# Mutating a minibinder against a cyanobacterial NIL domain-containing protein

The target was a NIL domain-containing protein from Cyanobacteriota.

Target sequence: MQASTTDDNRLTQKRIRIRIPKQYHQDPVISRLISDYNLTVNITAAILGGNANGDGWFDLELRGTIANIRRSLDYLNELDLEIWNDAETDGW

Starting binder: SLVSRRAKERTLEVLAELYPEHAELFRGALENIREELDGEEFVAFVKFVARQLGLNDPEIMRRAVRRIREVLEEENQ

Modelled complex:
């Protein structure tokens, strides 16, 4: 590991919670995180929202480079999904 | 009736057979369900997870659902 200019290539992990509406048909979101952003994804909690409002909630642990995690969060923000961070372990 | 822990474990065996490359992801999802589900809700949950994993083959999913329903029927006996 060299100078701070390589910080975006550093491996880290980030925990997020996402809400995927039941009628959401655009992307296989978890598959895209793994394949398009080179992340390792762990599902650490899951709720089917059928008895609440019909949405799926996932707590995900994302592992990968800081750059790829940032790109993936930009991707998730462009989707009509609710995302929020649980406690940060690295980065912002 | 509500889906038991044993029904979930047997379901994971079915999913590992039909989707071996995704067995660990299904395990995470099914082991970490934060609510009690009846059989139809559980089938819907598995389909929802499969969709998010990009598992698009309708023939495989139909076979998976049929076998999961058999598990649920047996565990409800």
């Amino acid at each position: 590991m060299q100078a701070s200019t390589t910080d975006d290539n550093r491996l880290t992990q980030k925990r997020i919670r996402i809400r995927i509406p039941k009628q959401y048909h655009q992307d296989p979101v978890i598959s895209r995180l793994i394949s398009d952003y080179n992340l390792t994804v762990n599902i650490t909690a899951a709720i089917l929202g059928g008895n609440a409002n019909g949405d799926g909630w996932f707590d995900l642990e994302l592992r990968g480079t800081i750059a790829n995690i940032r790109r993936s969060l930009d991707y998730l923000n462009e989707l009509d999904l609710e995302i929020w961070n649980d406690a940060e372990t690295d980065g912002w | 009736s509500l889906v038991s822990r044993r029904a979930k474990e047997r379901t994971l065996e079915v999913l590992a057979e039909l989707y071996p490359e995704h067995a660990e992801l299904f395990r995470g999802a099914l082991e970490n369900i934060r609510e009690e589900l009846d059989g139809e809700e559980f089938v819907a949950f598995v389909k929802f997870v499969a969709r998010q994993l990009g598992l698009n083959d309708p023939e495989i999913m139909r076979r998976a659902v049929r076998r999961i329903r058999e598990v649920l029927e047996e565990e409800n006996q």

All structures and outcomes here were predicted by computation, and real binding may differ.

## Candidate 1: N32L

The N32L complex was predicted to be far weaker than the starting one. In the binder's second helix, N32 had hydrogen-bonded to the backbone of target I43, packed against T44 and A45, and paired backbones with A46. Leucine has no polar side chain to offer that strand, and the variant could not be placed with confidence.

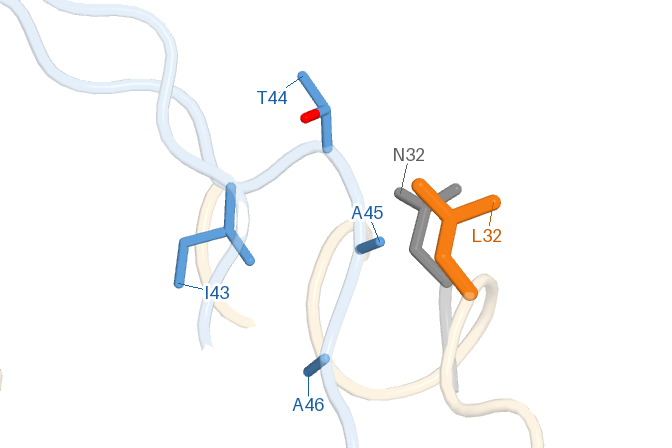
N32L beside target I43, T44, A45 and A46, with the old side chain gray, the new one orange and the target blue. The close-ups each come from a single predicted structure, whose polar contacts are dashed; the description keeps to bonds found in a majority of the models.

## Candidate 2: A29L

Adding A29L was expected to weaken binding greatly. Binder A29, a turn earlier in that helix, had rested on target I43. Leucine gave no reliable binding arrangement, perhaps because there was room for little more than a methyl group.

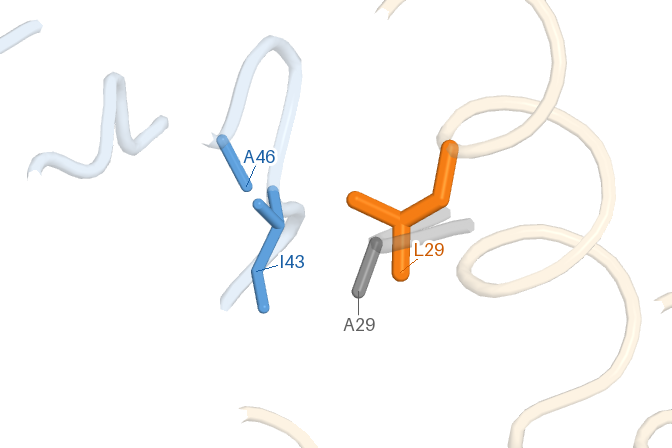
A29L with target I43 and A46.

## Candidate 3: N32Y

Incorporating N32Y sharply reduced predicted affinity. Of the asparagine's contacts, tyrosine kept only the packing against target T44, although binder Q52 gained contact with target F58. The ring was probably a poor fit so close to the strand.

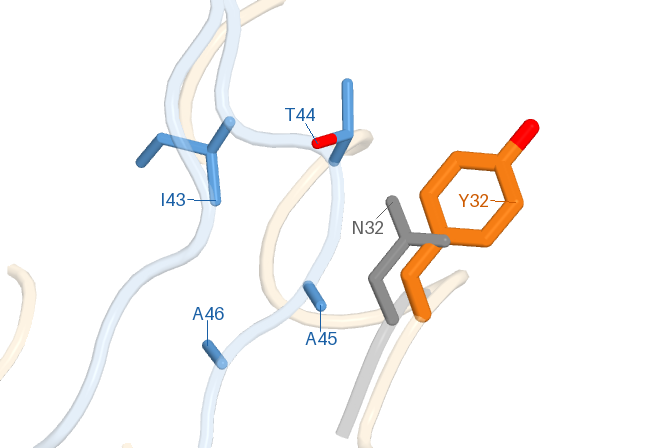
N32Y with target I43, T44, A45 and A46.

## Candidate 4: Q52D

With Q52D, the binder was expected to bind far less tightly. Q52, in the third helix, had packed against target I20 and I30, hydrogen-bonded to the V29 backbone, and paired backbones with I30 and S31. The variant bound differently, its aspartate forming a salt bridge with target R19 and a hydrogen bond with W57, near the like charge of E82. A short, charged side chain apparently could not hold the original site.

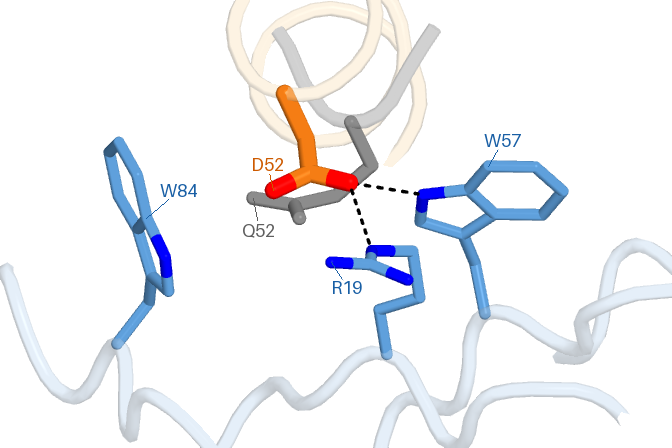
Q52D with target R19, W57 and W84, the old binder laid onto the new pose.

## Candidate 5: F45Y

With F45Y in place, the modelled binder held the target less well. Third-helix F45 had lain against target A46 and L48; tyrosine kept both and reached F58. However, binder L25 moved from target I43 to V41, binder A29 left I43, and binder F48 left target G56. The added hydroxyl may have disturbed how the helices sat.

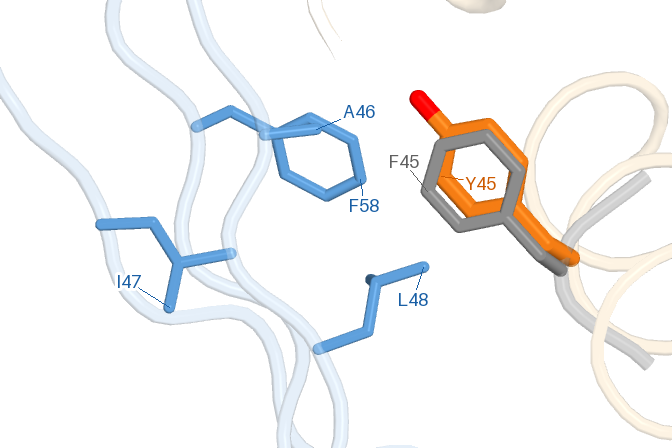
F45Y with target A46, I47, L48 and F58.

## Candidate 6: G54F

Once G54F was made, the predicted interaction weakened. G54, in the loop after the binder's third helix, had only grazed target P28 and S31. Phenylalanine packed onto P28, and binder L25 gained target V41, so the contacts did not explain the decline.

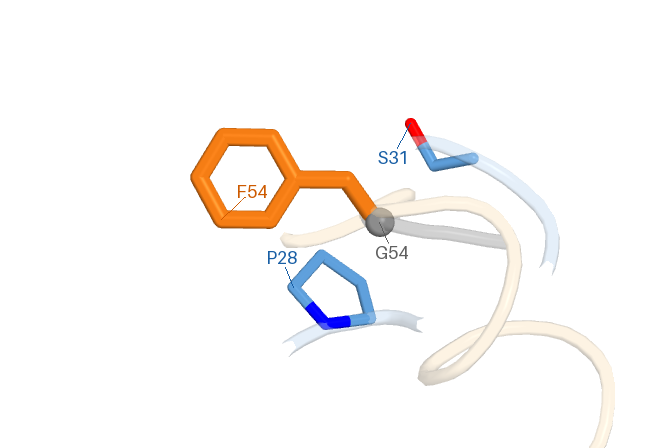
G54F with target P28 and S31.

## Candidate 7: G54S

The G54S complex was predicted to be less tight than the running best. The binder shifted position, and serine made no lasting contact with the target. Since large and small replacements both lost ground, this loop may need a backbone conformation that suits glycine.

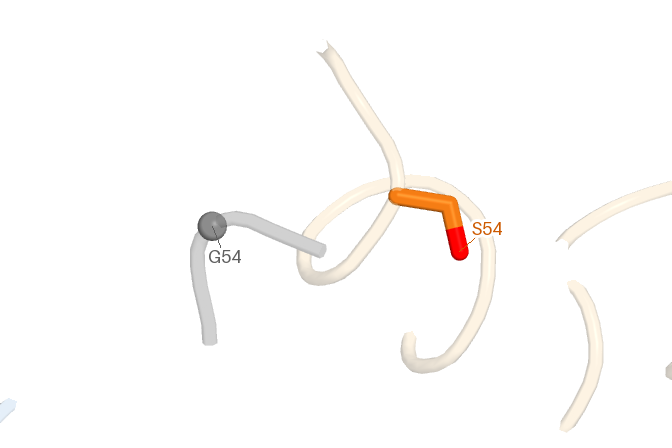
G54S, with the old binder laid onto the new pose and no target residue close enough to draw.

## Candidate 8: R51G

Adding R51G was expected to tighten binding. Third-helix R51 had packed against target H25, whereas glycine merely brushed H25, D27 and P28. Binder F48 now reached H25, and binder Q52 exchanged its hydrogen bond to the target's V29 backbone for one to the D27 backbone. Removing the long side chain may have let its neighbours settle against this loop. The variant became the running best.

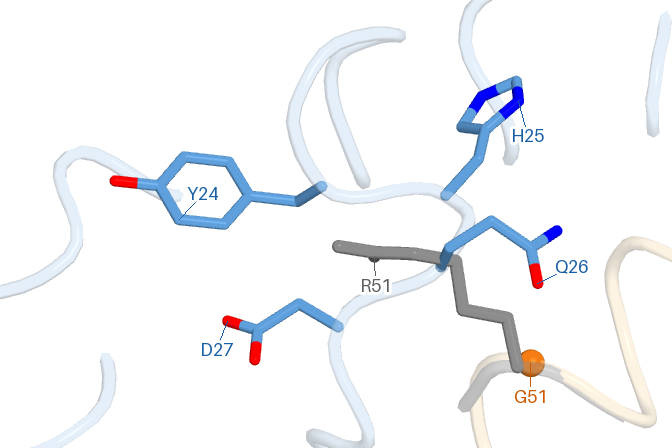
R51G with target Y24, H25, Q26 and D27.

## Candidate 9: E35Q

Incorporating E35Q raised predicted affinity. In the loop after the binder's second helix, glutamine packed against target I47 and L48 and hydrogen-bonded to the L48 backbone, just as glutamate had. The contacts did not explain the gain, though a neutral amide may be easier to bury beside hydrophobic residues. R51G/E35Q became the running best.

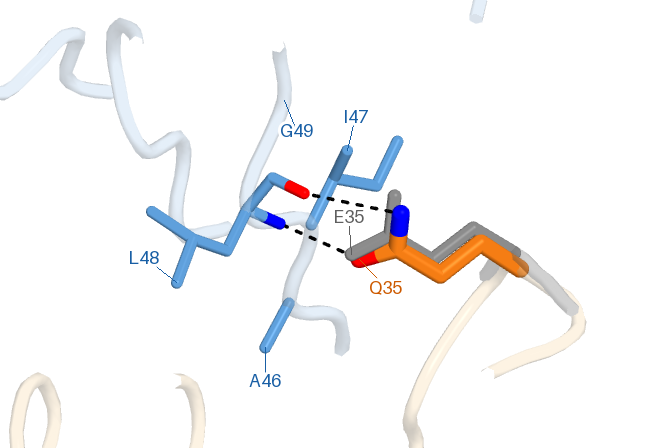
E35Q with target A46, I47, L48 and G49.

## Candidate 10: F48Y

With F48Y, the binder was expected to bind much less tightly. Third-helix F48 had nestled among target I20, H25, L48, G56 and F58. Tyrosine kept most of this but replaced packing on I20 with a hydrogen bond to its backbone, while binder Q52 lost target F58. New contacts from binder L25, I33 and Q52 did not compensate, suggesting that this largely nonpolar pocket accommodated a hydroxyl poorly.

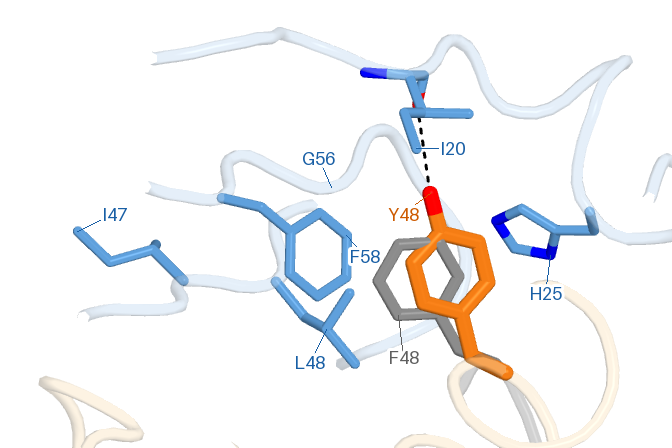
F48Y with target I20, H25, I47, L48, G56 and F58.

## Candidate 11: Q52Y

With Q52Y in place, the modelled binder held the target far less well. In the running best, Q52 hydrogen-bonded to the backbone of target Y24, H25 and D27. Tyrosine lost those bonds despite packing more widely, adding Y24 and V29, and binder F48 came away from target I20 and H25. Extra bulk seemed no substitute for a well-placed amide.

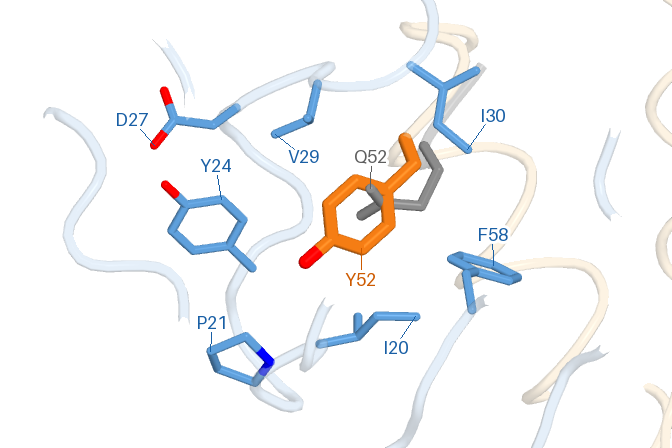
Q52Y with target I20, P21, Y24, D27, V29, I30 and F58.

## Candidate 12: N32S

Once N32S was made, the predicted interaction was badly undermined. Serine retained the asparagine's contacts along target I43 to A46, including the hydrogen bonds, so they did not account for the loss. Taken with leucine and tyrosine, this suggested that the site needed asparagine's particular shape and reach.

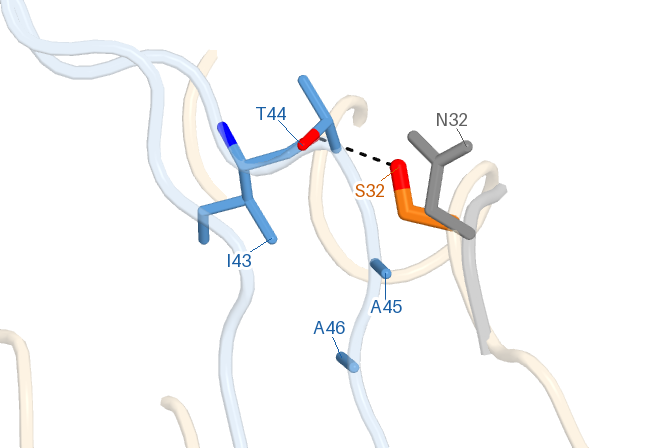
N32S with target I43, T44, A45 and A46.

## Candidate 13: K47Y

The K47Y complex was predicted to be about as tight as the running best. Lysine and tyrosine alike only skimmed target Q26 from the third helix, consistent with a peripheral position. Binder L25 gained target V41 without evident benefit, and the mutation was not kept.

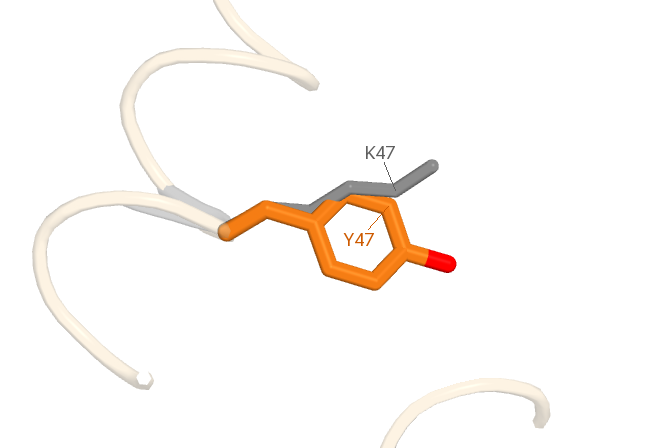
K47Y, with no target residue close enough to draw.

## Candidate 14: F45V

Adding F45V was expected to make binding much weaker. Valine still touched target L48 but no longer reached A46, and binder Q52 lost target I20. Valine probably underfilled a space that phenylalanine fitted better than tyrosine did.

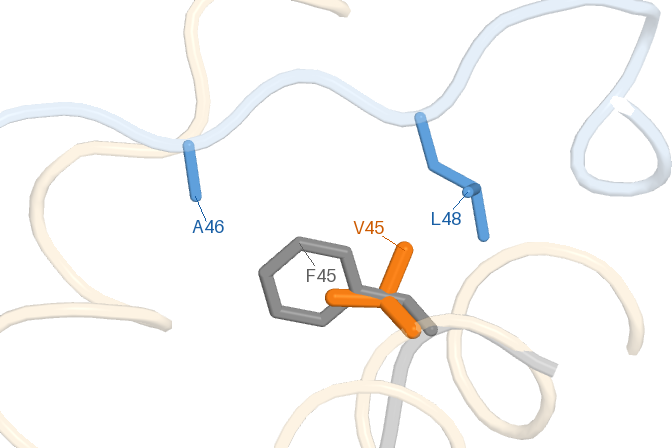
F45V with target A46 and L48.

## Candidate 15: F48E

Incorporating F48E reduced predicted affinity. Glutamate gave up the ring's packing and scarcely reached target F58, while binder Q52 lost its hydrogen bonds to the target's Y24, H25 and D27 backbone. Binder L25 and I33 gained packing elsewhere. Again the pocket seemed to prefer a nonpolar ring, though the contacts left unclear why glutamate cost less than tyrosine.

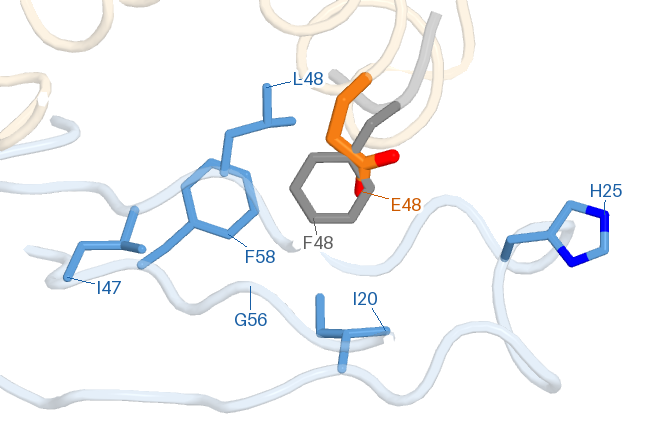
F48E with target I20, H25, I47, L48, G56 and F58.

## Candidate 16: Q52S

With Q52S, the binder was expected to bind far less tightly. Its position on the target became uncertain. Serine was presumably too short to pack against target I20, I30 and F58 while bonding to the loop backbone, a combination only glutamine had managed.

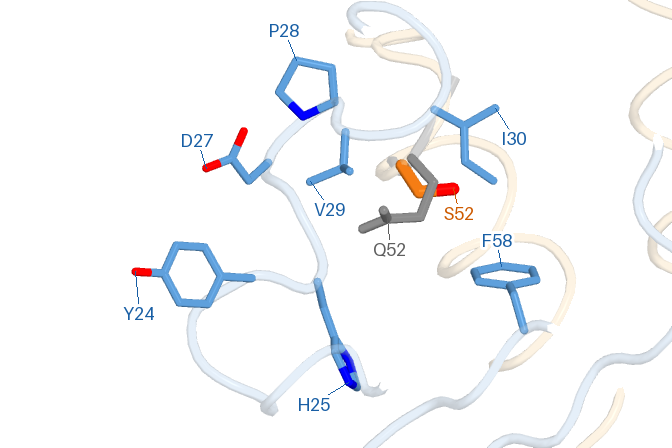
Q52S with target Y24, H25, D27, P28, V29, I30 and F58, the variant laid onto the earlier design's pose.

## Candidate 17: R34Y

With R34Y in place, the modelled binder held the target much less well. From the loop after the second helix, R34 had hydrogen-bonded to the backbone of target T44 and packed against A45 and I47. Tyrosine kept I47 and the backbone pairing with A46 but lost T44 and A45, probably lacking arginine's flexible reach.

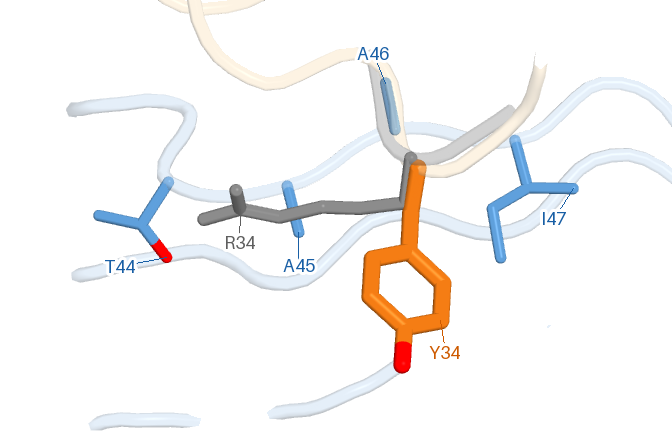
R34Y with target T44, A45, A46 and I47.

## The final design and what the target wants

The best design was R51G/E35Q, with a confidently modelled interface and predicted binding far better than at the start.

Final binder: SLVSRRAKERTLEVLAELYPEHAELFRGALENIRQELDGEEFVAFVKFVAGQLGLNDPEIMRRAVRRIREVLEEENQ

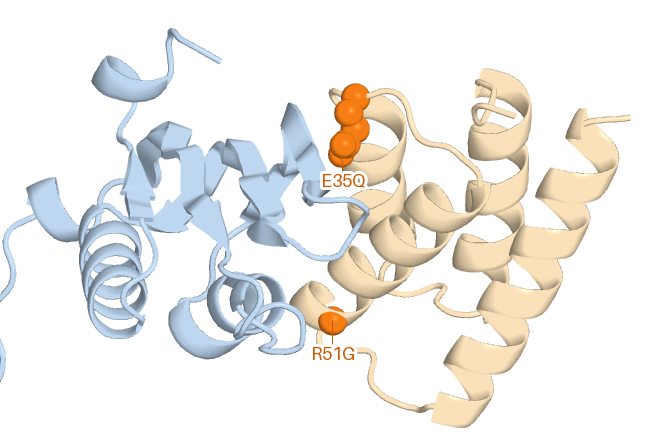
The final complex, with the target pale blue, the binder pale orange and the side chains that differ from the start as orange spheres.

Along the target's I43 to L48 strand, the predictions favored binder side chains able to both pack and hydrogen-bond to backbone: asparagine at 32, arginine at 34, and glutamine over glutamate at 35. Against target I43, they preferred alanine to leucine at binder position 29.

On the third helix, they favored phenylalanine at 45, against target A46 and L48, and at 48, in the pocket around target I20 and F58. Glutamine at 52 linked that hydrophobic surface to the backbone of the target's Y24 to D27 loop. Glycine was preferred at 51 and 54, while 47 tolerated tyrosine. Binder L25 and L53 packed against target I43 and I30, respectively, but were never varied.

The predictions argued against adding a hydroxyl to either phenylalanine, shrinking 45, placing a negative charge at 48, or replacing the amides at 32 and 52. Extra packing alone was no guarantee of tighter predicted binding.